Engineer: How does the starting design, a 74-residue minibinder, sit on its target? That target is a beta-lactamase hydrolase-like, phosphatase-like domain-containing protein from Alphaproteobacteria, or possibly one domain of it.

Target: MWPFRRRGRPRLRKIDDRFSVTGQIHPEDLPAIAEAGFRVLVCFLCDGEERGQPDFATIAAEAARLGLTARHIPVAGLPTTSQVTAFRRTLAEAEGPVLGWCRSGARARALHAMSRRPAVPGRA

Starting binder: MSEEEFEEFLEEYLQRLDELRDEFEELVSLVKEVLRKFRNGSLTEEERAWIPIEIKNFAESFEEVAEFARRRLQ

Structure prediction before any mutation:
């Protein structure tokens, strides 16, 4: 359950039992994120994409203060195989649900889809 | 639908539209970049493989917003 539902706050979208996505978060959101049970956070934003965007380092500092793990897999444009591999490793190593974010959640969903896709989707 | 229920629907619908707009803008930018790379011969096989995934994800998001509206408006 996404505990902070105030105007302008991004929606949480649960993708599967282990992974959820959302839009832009800020350091003040992290206590509620931790209370919701997330222990691992993954940022797919490059620093400086939008005005008012907190740098990853700022989010990571607050995460560390709360005992959460924060990872940075910045995606600009088309994702790479290296980024997919890094994301797979993050999911494999995480104990508990992982929250990923970017501007709208779209990049997070794309990487998750690629990390889980069968090798030959057209055979079905 | 009560006045309060109508306001709540519009607020949630607007949030979903805002999110969809962000996804749409990101997709448009991505397609432009892919098209540019295709035209100048720099699009790699790896890069080419991402585009169907991105398009399908957006189509799913669009369908979700449409279904939300249909269910709430009967």
């Amino acid at each position: 359950m996404w505990p902070f539902r105030r105007r302008g706050r991004p929606r949480l979208r649960k993708i599967d039992d282990r992974f959820s996505v959302t839009g832009q978060i800020h350091p003040e959101d992290l206590p509620a994120i931790a209370e919701a049970g997330f222990r691992v956070l993954v940022c797919f934003l490059c620093d400086g994409e939008e005005r008012g965007q907190p740098d990853f380092a700022t989010i990571a500092a607050e995460a560390a203060r709360l005992g959460l793990t924060a990872r940075h897999i910045p995606v600009a444009g088309l994702p790479t195989t290296s980024q997919v591999t890094a994301f797979r490793r993050t999911l494999a190593e995480a104990e508990g649900p992982v929250l990923g974010w970017c501007r709208s959640g779209a990049r997070a969903r794309a990487l998750h889809a690629m990390s889980r896709r069968p090798a030959v989707p057209g055979r079905a | 639908m009560s006045e309060e229920e109508f306001e709540e629907f519009l607020e949630e619908y607007l949030q979903r539209l805002d999110e969809l707009r962000d996804e749409f803008e990101e997709l448009v930018s991505l397609v432009k970049e892919v098209l540019r790379k295709f035209r100048n011969g720099s699009l790699t096989e790896e890069e080419r493989a991402w585009i169907p995934i991105e398009i399908k994800n957006f189509a799913e998001s669009f369908e979700e917003v449409a279904e939300f509206a249909r269910r709430r408006l009967q």

Analyst: Every structure and binding verdict here comes from computation, not experiment. The binder lays two helices against an arginine-rich surface. Its glutamates pair with the target's Arg11, Arg13, Arg103, Arg107 and Arg109, while its Leu30, Val34, Trp50 and Ile53 cover a nonpolar patch that includes the target's Leu78, Pro79, Ala110 and Met114.

Engineer: The first step puts isoleucine in place of Leu43 and tyrosine in place of Ser61. Leu43, in the binder's loop, has no steady target contact, and Ser61 hydrogen-bonds to target Arg109. What happens?

Analyst: The pair comes out behind in the prediction and is dropped. The variant cannot be placed reliably on the target, so contacts cannot show which swap is responsible.

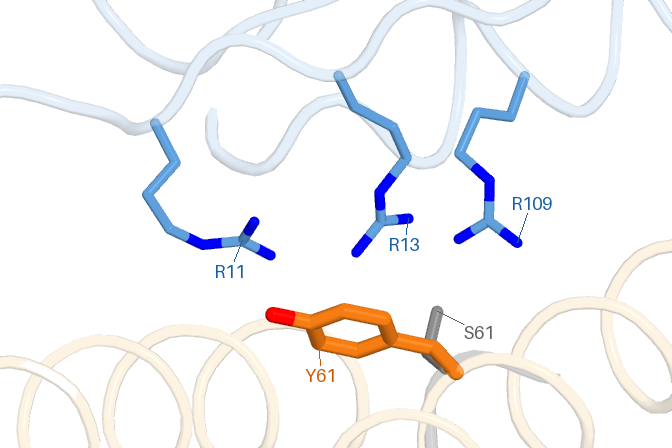
Tyrosine in place of Ser61, overlaid on the earlier pose near target Arg11, Arg13 and Arg109, with the old side chain gray, the new one orange and target residues blue. Dashes in these pictures mark polar contacts in a single prediction; only those that persist from model to model count as bonds in the text.

Engineer: What about asparagine in place of Arg16, which rests against target Arg11 despite their shared positive charge?

Analyst: Predicted affinity falls, so Arg16 stays. No dependable pose emerges, though the arginine's packing may be worth more than the repulsion costs.

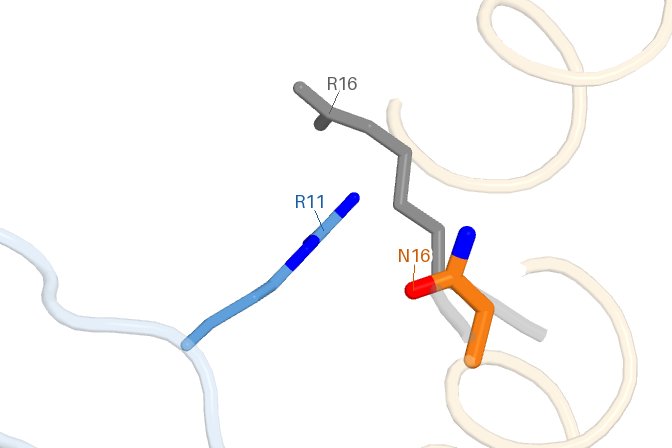
Asparagine in place of Arg16, beside target Arg11.

Engineer: Next is isoleucine in place of Asp22, which lies against target Arg103 and forms a salt bridge with it.

Analyst: That is a far better predicted binder and becomes the best design so far. Ile22 nestles against target Arg103 and Ser104. Nonpolar packing there probably outweighs an exposed salt bridge, even though binder Arg21 now sits near the like charge of target Arg103.

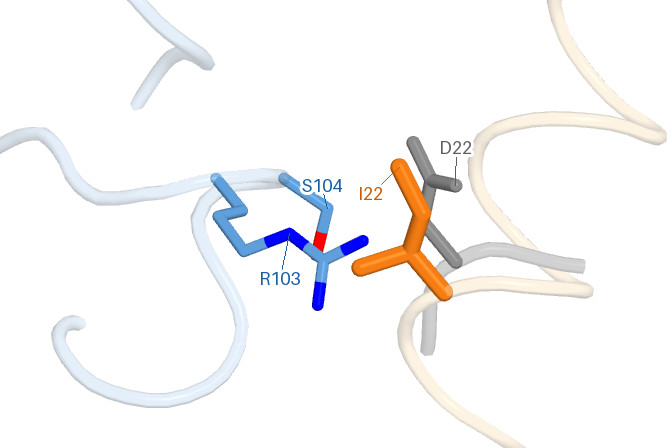
Isoleucine in place of Asp22, with target Arg103 and Ser104.

Engineer: With Ile22 carried forward, how does glutamine in place of Glu19 fare? The glutamate touches target Arg11 and pairs with its charge.

Analyst: Predicted affinity falls sharply, and Glu19 stays. Gln19 only grazes target Arg103 and Ser104. Binder Glu23 loses its salt bridge to target Arg13, and hydrogen bonds to the target backbone at Pro79 and Thr81 disappear. The charge at position 19 may help anchor the whole pose.

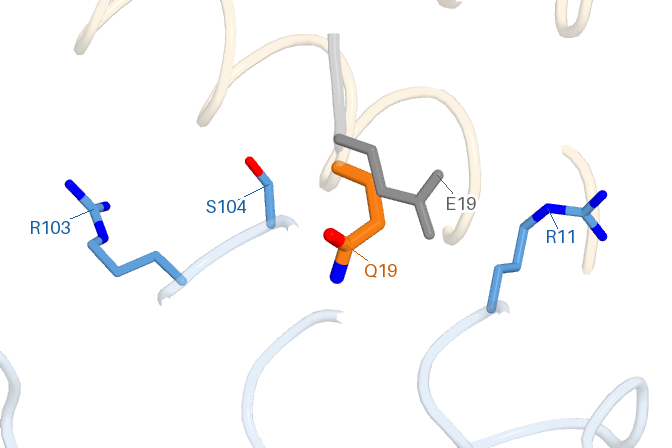
Glutamine in place of Glu19, with target Arg11, Arg103 and Ser104.

Engineer: Now take isoleucine in place of Trp50, with glutamate in place of Ser61. Trp50 contacts target Leu78, Pro79, Val84, Ala110, Leu111 and Met114 and hydrogen-bonds to the Pro79 backbone. Ser61 bonds to target Arg109.

Analyst: The combination is computed to be strongly unfavorable and is set aside. Ile50 reaches only target Pro79 and Met114. Glu61 bridges to target Arg11 and Arg13, but binder Glu23 and Glu26 lose their bridges to target Arg13 and Arg103, respectively. Thinner coverage of the nonpolar patch is a plausible cause, although neither swap is isolated.

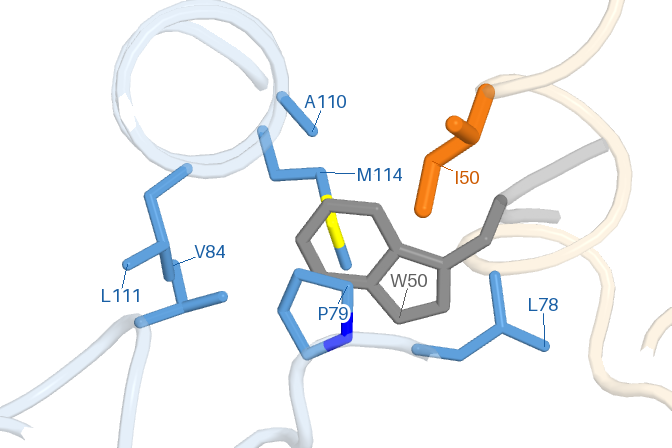
Isoleucine in place of Trp50, with target Leu78, Pro79, Val84, Ala110, Leu111 and Met114.

Engineer: And aspartate in place of Glu19, the residue leaning on target Arg11 in a salt bridge?

Analyst: It is a poorer predicted binder, so glutamate remains. Asp19 keeps the bridge but loses the packing, which suggests that length matters here as well as charge.

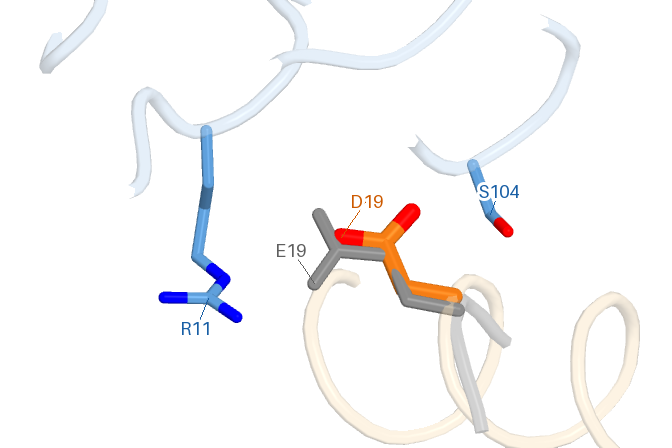
Aspartate in place of Glu19, near target Arg11 and Ser104.

Engineer: Binder Gln15 hydrogen-bonds to the backbone of target Arg9 and touches target Arg11. What does aspartate in place of Gln15 do?

Analyst: Predicted affinity is about level, and Gln15 is kept. Asp15 lies against target Arg7 and bonds to the backbone of target Gly8, while binder Glu46 loses its packing against target Thr81. One backbone bond seems to stand in for another.

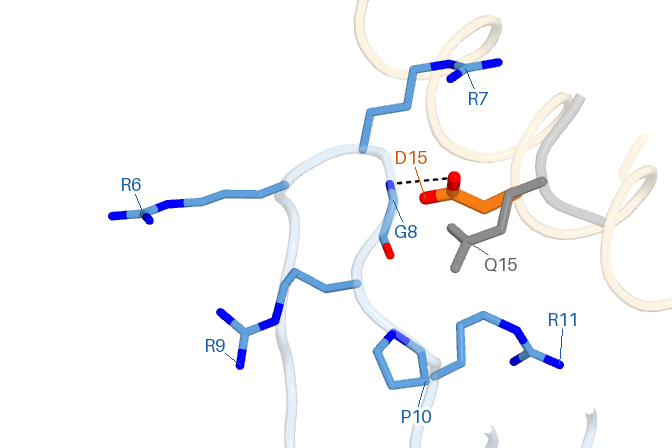
Aspartate in place of Gln15, along the target stretch from Arg6 to Arg11.

Engineer: Next come tyrosine in place of Trp50 and glutamate in place of Pro52. The tryptophan spans the nonpolar patch and bonds to the backbone of target Pro79, while the proline has no lasting target contact.

Analyst: Predicted affinity rises greatly, and both swaps join Ile22 in the best design so far. Tyr50 sits on target Pro79, Ala110 and Met114, and Glu52 finds no steady partner. Binder Ala49, Ile53 and Glu54 gain contact with target Arg117, Ala113 and Ala110, respectively, though binder Glu11 and Glu23 lose salt bridges. A smaller ring may let the second helix settle closer, or removing proline may regularize that helix. The two effects cannot be separated.

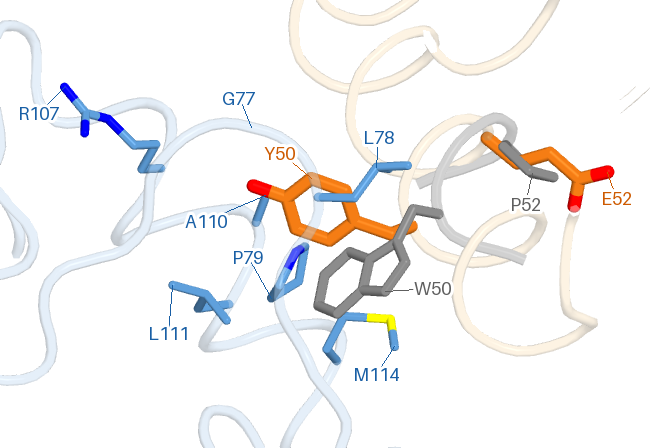
Tyrosine in place of Trp50 and glutamate in place of Pro52, with target residues including Pro79, Ala110 and Met114.

Engineer: From there, what about glycine in place of Asn57 and threonine in place of Val65? Asn57 meets target Arg109 through packing and a backbone hydrogen bond, and Val65 has no regular target contact.

Analyst: The prediction hardly moves, and neither is adopted. Gly57 just brushes target Arg109, and Thr65 also lacks a steady contact. The asparagine's interactions may contribute little.

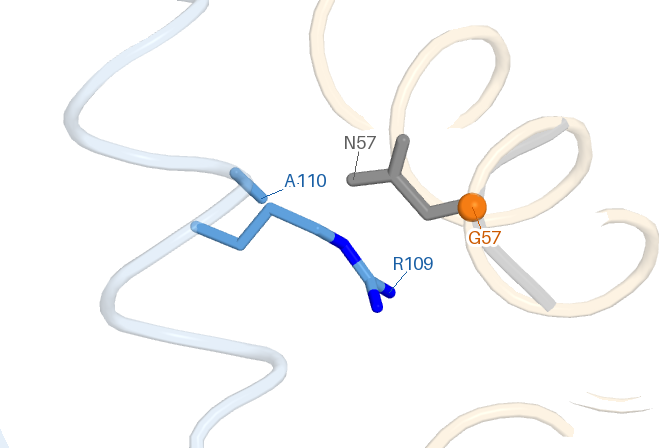
Glycine in place of Asn57, with target Arg109 and Ala110.

Engineer: How about leucine in place of Glu46, which touches and hydrogen-bonds to target Thr81?

Analyst: It is computed to be roughly neutral, so Glu46 stays. Leu46 contacts target Pro79, Thr80, Thr81 and Met114, and binder Ala49 also reaches that methionine. Wider packing may simply offset the lost hydrogen bond.

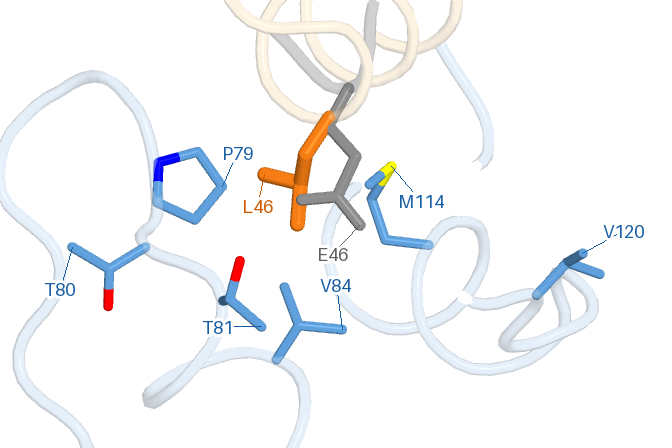
Leucine in place of Glu46, with target residues including Pro79, Thr80, Thr81 and Met114.

Engineer: What if glycine in place of Asn57 comes alone, at that same contact with target Arg109?

Analyst: Predicted binding is again about the same, and the swap is not kept. Gly57 skims the arginine. Binder Glu23 gains a salt bridge to target Arg109 as binder Glu60 loses one, and binder Glu64 parts from target Arg13. These charge pairs appear able to rearrange at little cost.

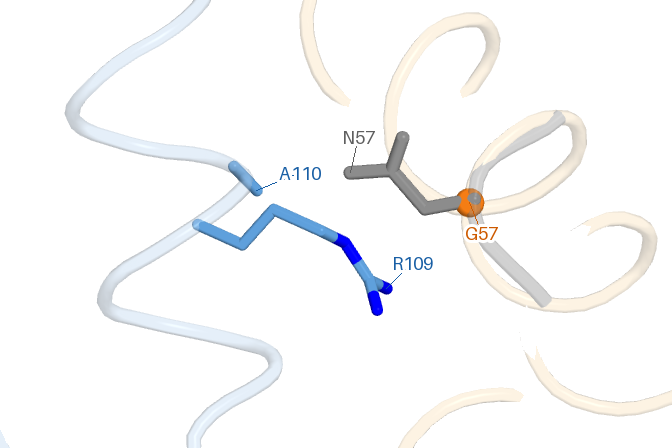
Glycine in place of Asn57 as a single swap, beside target Arg109 and Ala110.

Engineer: The next step has tyrosine in place of Ile53, which rests on target Ala110, Ala113 and Met114.

Analyst: It comes out behind in the prediction, leaving Ile53 in place. Tyr53 keeps those partners and adds target Arg117. Binder Ala49 and Asn57 gain contacts too, while binder Glu46 loses its packing against target Thr81. The contacts don't clearly explain the decline, though the ring may be too bulky against this target helix.

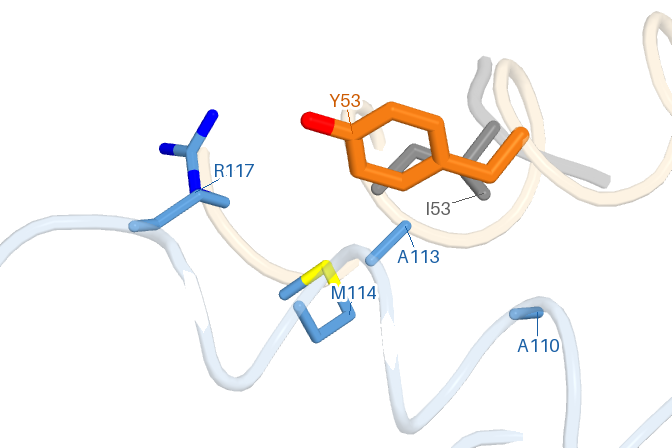
Tyrosine in place of Ile53, with target Ala110, Ala113, Met114 and Arg117.

Engineer: And histidine in place of Asn57, where the binder packs and hydrogen-bonds against target Arg109?

Analyst: Predicted affinity is essentially unchanged, so Asn57 remains. His57 touches target Arg109 and Ala110, while binder Ser61 loses its bond to that arginine. Position 57 seems tolerant of quite different sizes.

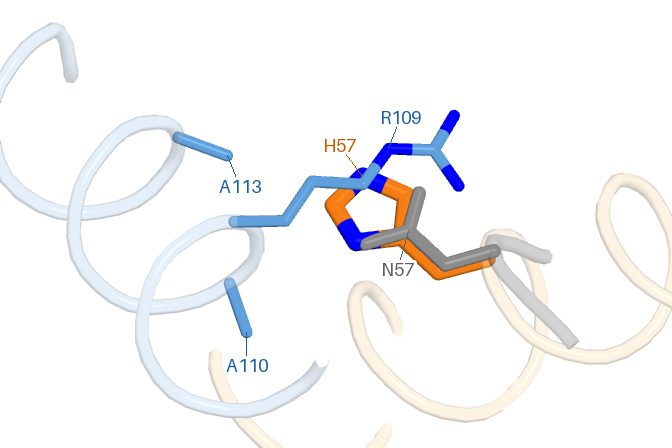
Histidine in place of Asn57, near target Arg109, Ala110 and Ala113.

Engineer: Consider aspartate in place of Gln15 together with leucine in place of Tyr50. Gln15 bonds to the backbone of target Arg9, and Tyr50 covers target Pro79, Ala110 and Met114.

Analyst: That is a much poorer predicted binder, and both swaps are dropped. Asp15 scarcely reaches target Gly8. Leu50 contacts target Leu78, Pro79 and Met114, but neither it nor binder Ile53 now holds target Ala110. Since Asp15 alone is about neutral in an earlier design, losing the ring is the likelier cause.

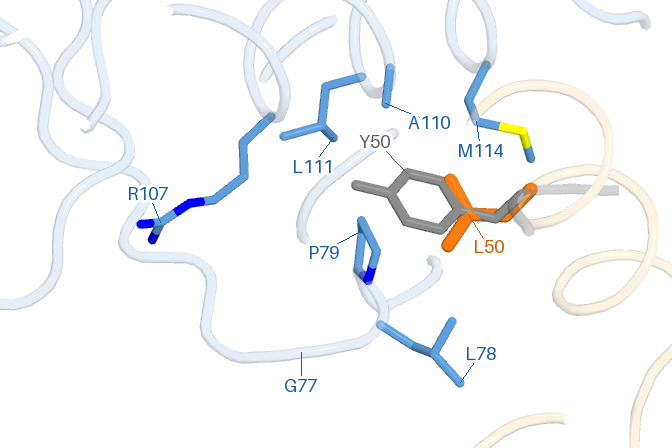
Leucine in place of Tyr50, with target residues including Leu78, Pro79, Ala110 and Met114.

Engineer: What follows from aspartate in place of Glu23, which now lies against target Ala106?

Analyst: The prediction is close to a tie, and Glu23 stays. Asp23 hydrogen-bonds to target Ser104, and the binder's hydrogen bonds around target Arg109 reshuffle. Gains and losses presumably cancel.

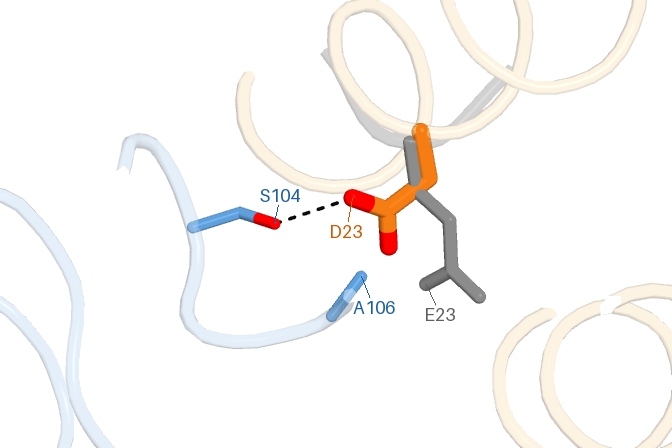
Aspartate in place of Glu23, with target Ser104 and Ala106.

Engineer: Then there is valine in place of Gln15, with isoleucine in place of Tyr50. The old residues again supply the bond to target Arg9 and the cover over target Pro79, Ala110 and Met114.

Analyst: This pair comes out far behind in the prediction and is discarded. Val15 touches target Gly8, and binder Glu11 gains a salt bridge to target Arg7. Ile50 keeps target Pro79 and Met114, but binder positions 50 and 53 both lose target Ala110. That echoes the leucine variant and suggests a ring fits better, though Val15 may share the blame.

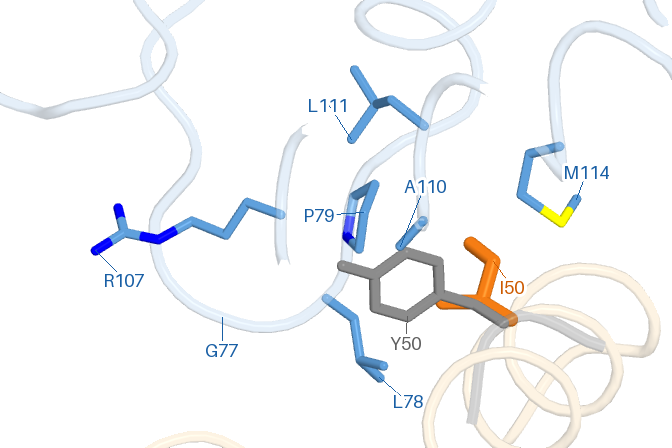
Isoleucine in place of Tyr50, with target residues including Pro79, Ala110 and Met114.

Engineer: What about alanine in place of Arg16 and aspartate in place of Glu26? Arg16 leans on target Arg11. Glu26 bridges target Arg103 and Arg107, close to the like charge of target Glu49.

Analyst: Together they are computed to be unfavorable, and neither is kept. Ala16 has no steady target contact, and Asp26 holds target Arg103 without Arg107. Binder Asn57 and Ser61 also lose hydrogen bonds to target Arg109. The lost packing, the shorter acid or both could be responsible.

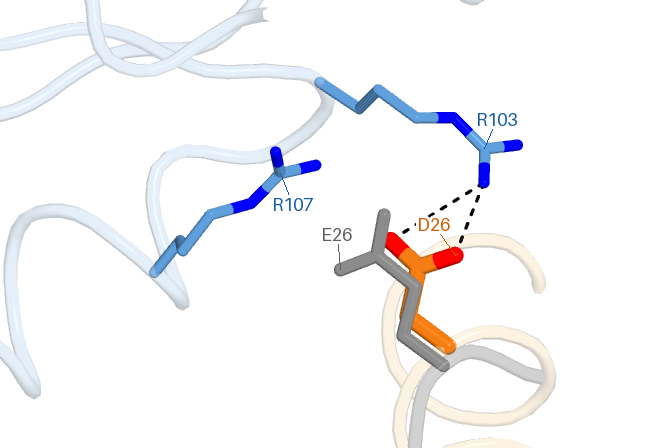
Aspartate in place of Glu26, with target Arg103 and Arg107.

Engineer: Which design leads overall?

Analyst: The one carrying Ile22, Tyr50 and Glu52. It is a far better predicted binder than the start, with a confidently modelled interface.

Its sequence: MSEEEFEEFLEEYLQRLDELRIEFEELVSLVKEVLRKFRNGSLTEEERAYIEIEIKNFAESFEEVAEFARRRLQ

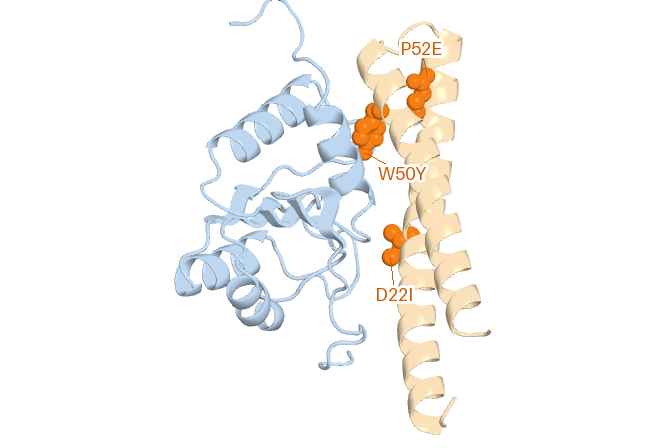
The whole final complex, with the target pale blue, the binder pale orange and the changed side chains Ile22, Tyr50 and Glu52 as orange spheres.

Engineer: So what does this target want from a binder?

Analyst: The predictions favor close nonpolar packing supported by well-placed acids. On the binder's first helix, that means isoleucine at 22 against target Arg103 and Ser104, and glutamate at 19, with both the charge and the reach for target Arg11. They also support keeping binder Arg16 and, less certainly, Glu26, which spans target Arg103 and Arg107.

On the second helix, they favor tyrosine at 50 over target Pro79, Ala110 and Met114, accompanied by glutamate instead of proline at 52, with isoleucine at 53. Binder positions 15, 23, 46 and 57 tolerate the single swaps tried.

The predictions argue against neutralizing or shortening binder Glu19 and against tyrosine at 53. Leucine or isoleucine at 50 also looks best avoided, although that evidence comes from paired swaps. Extra contacts alone do not ensure higher predicted affinity, and even on this arginine-rich surface, not every salt bridge is worth keeping.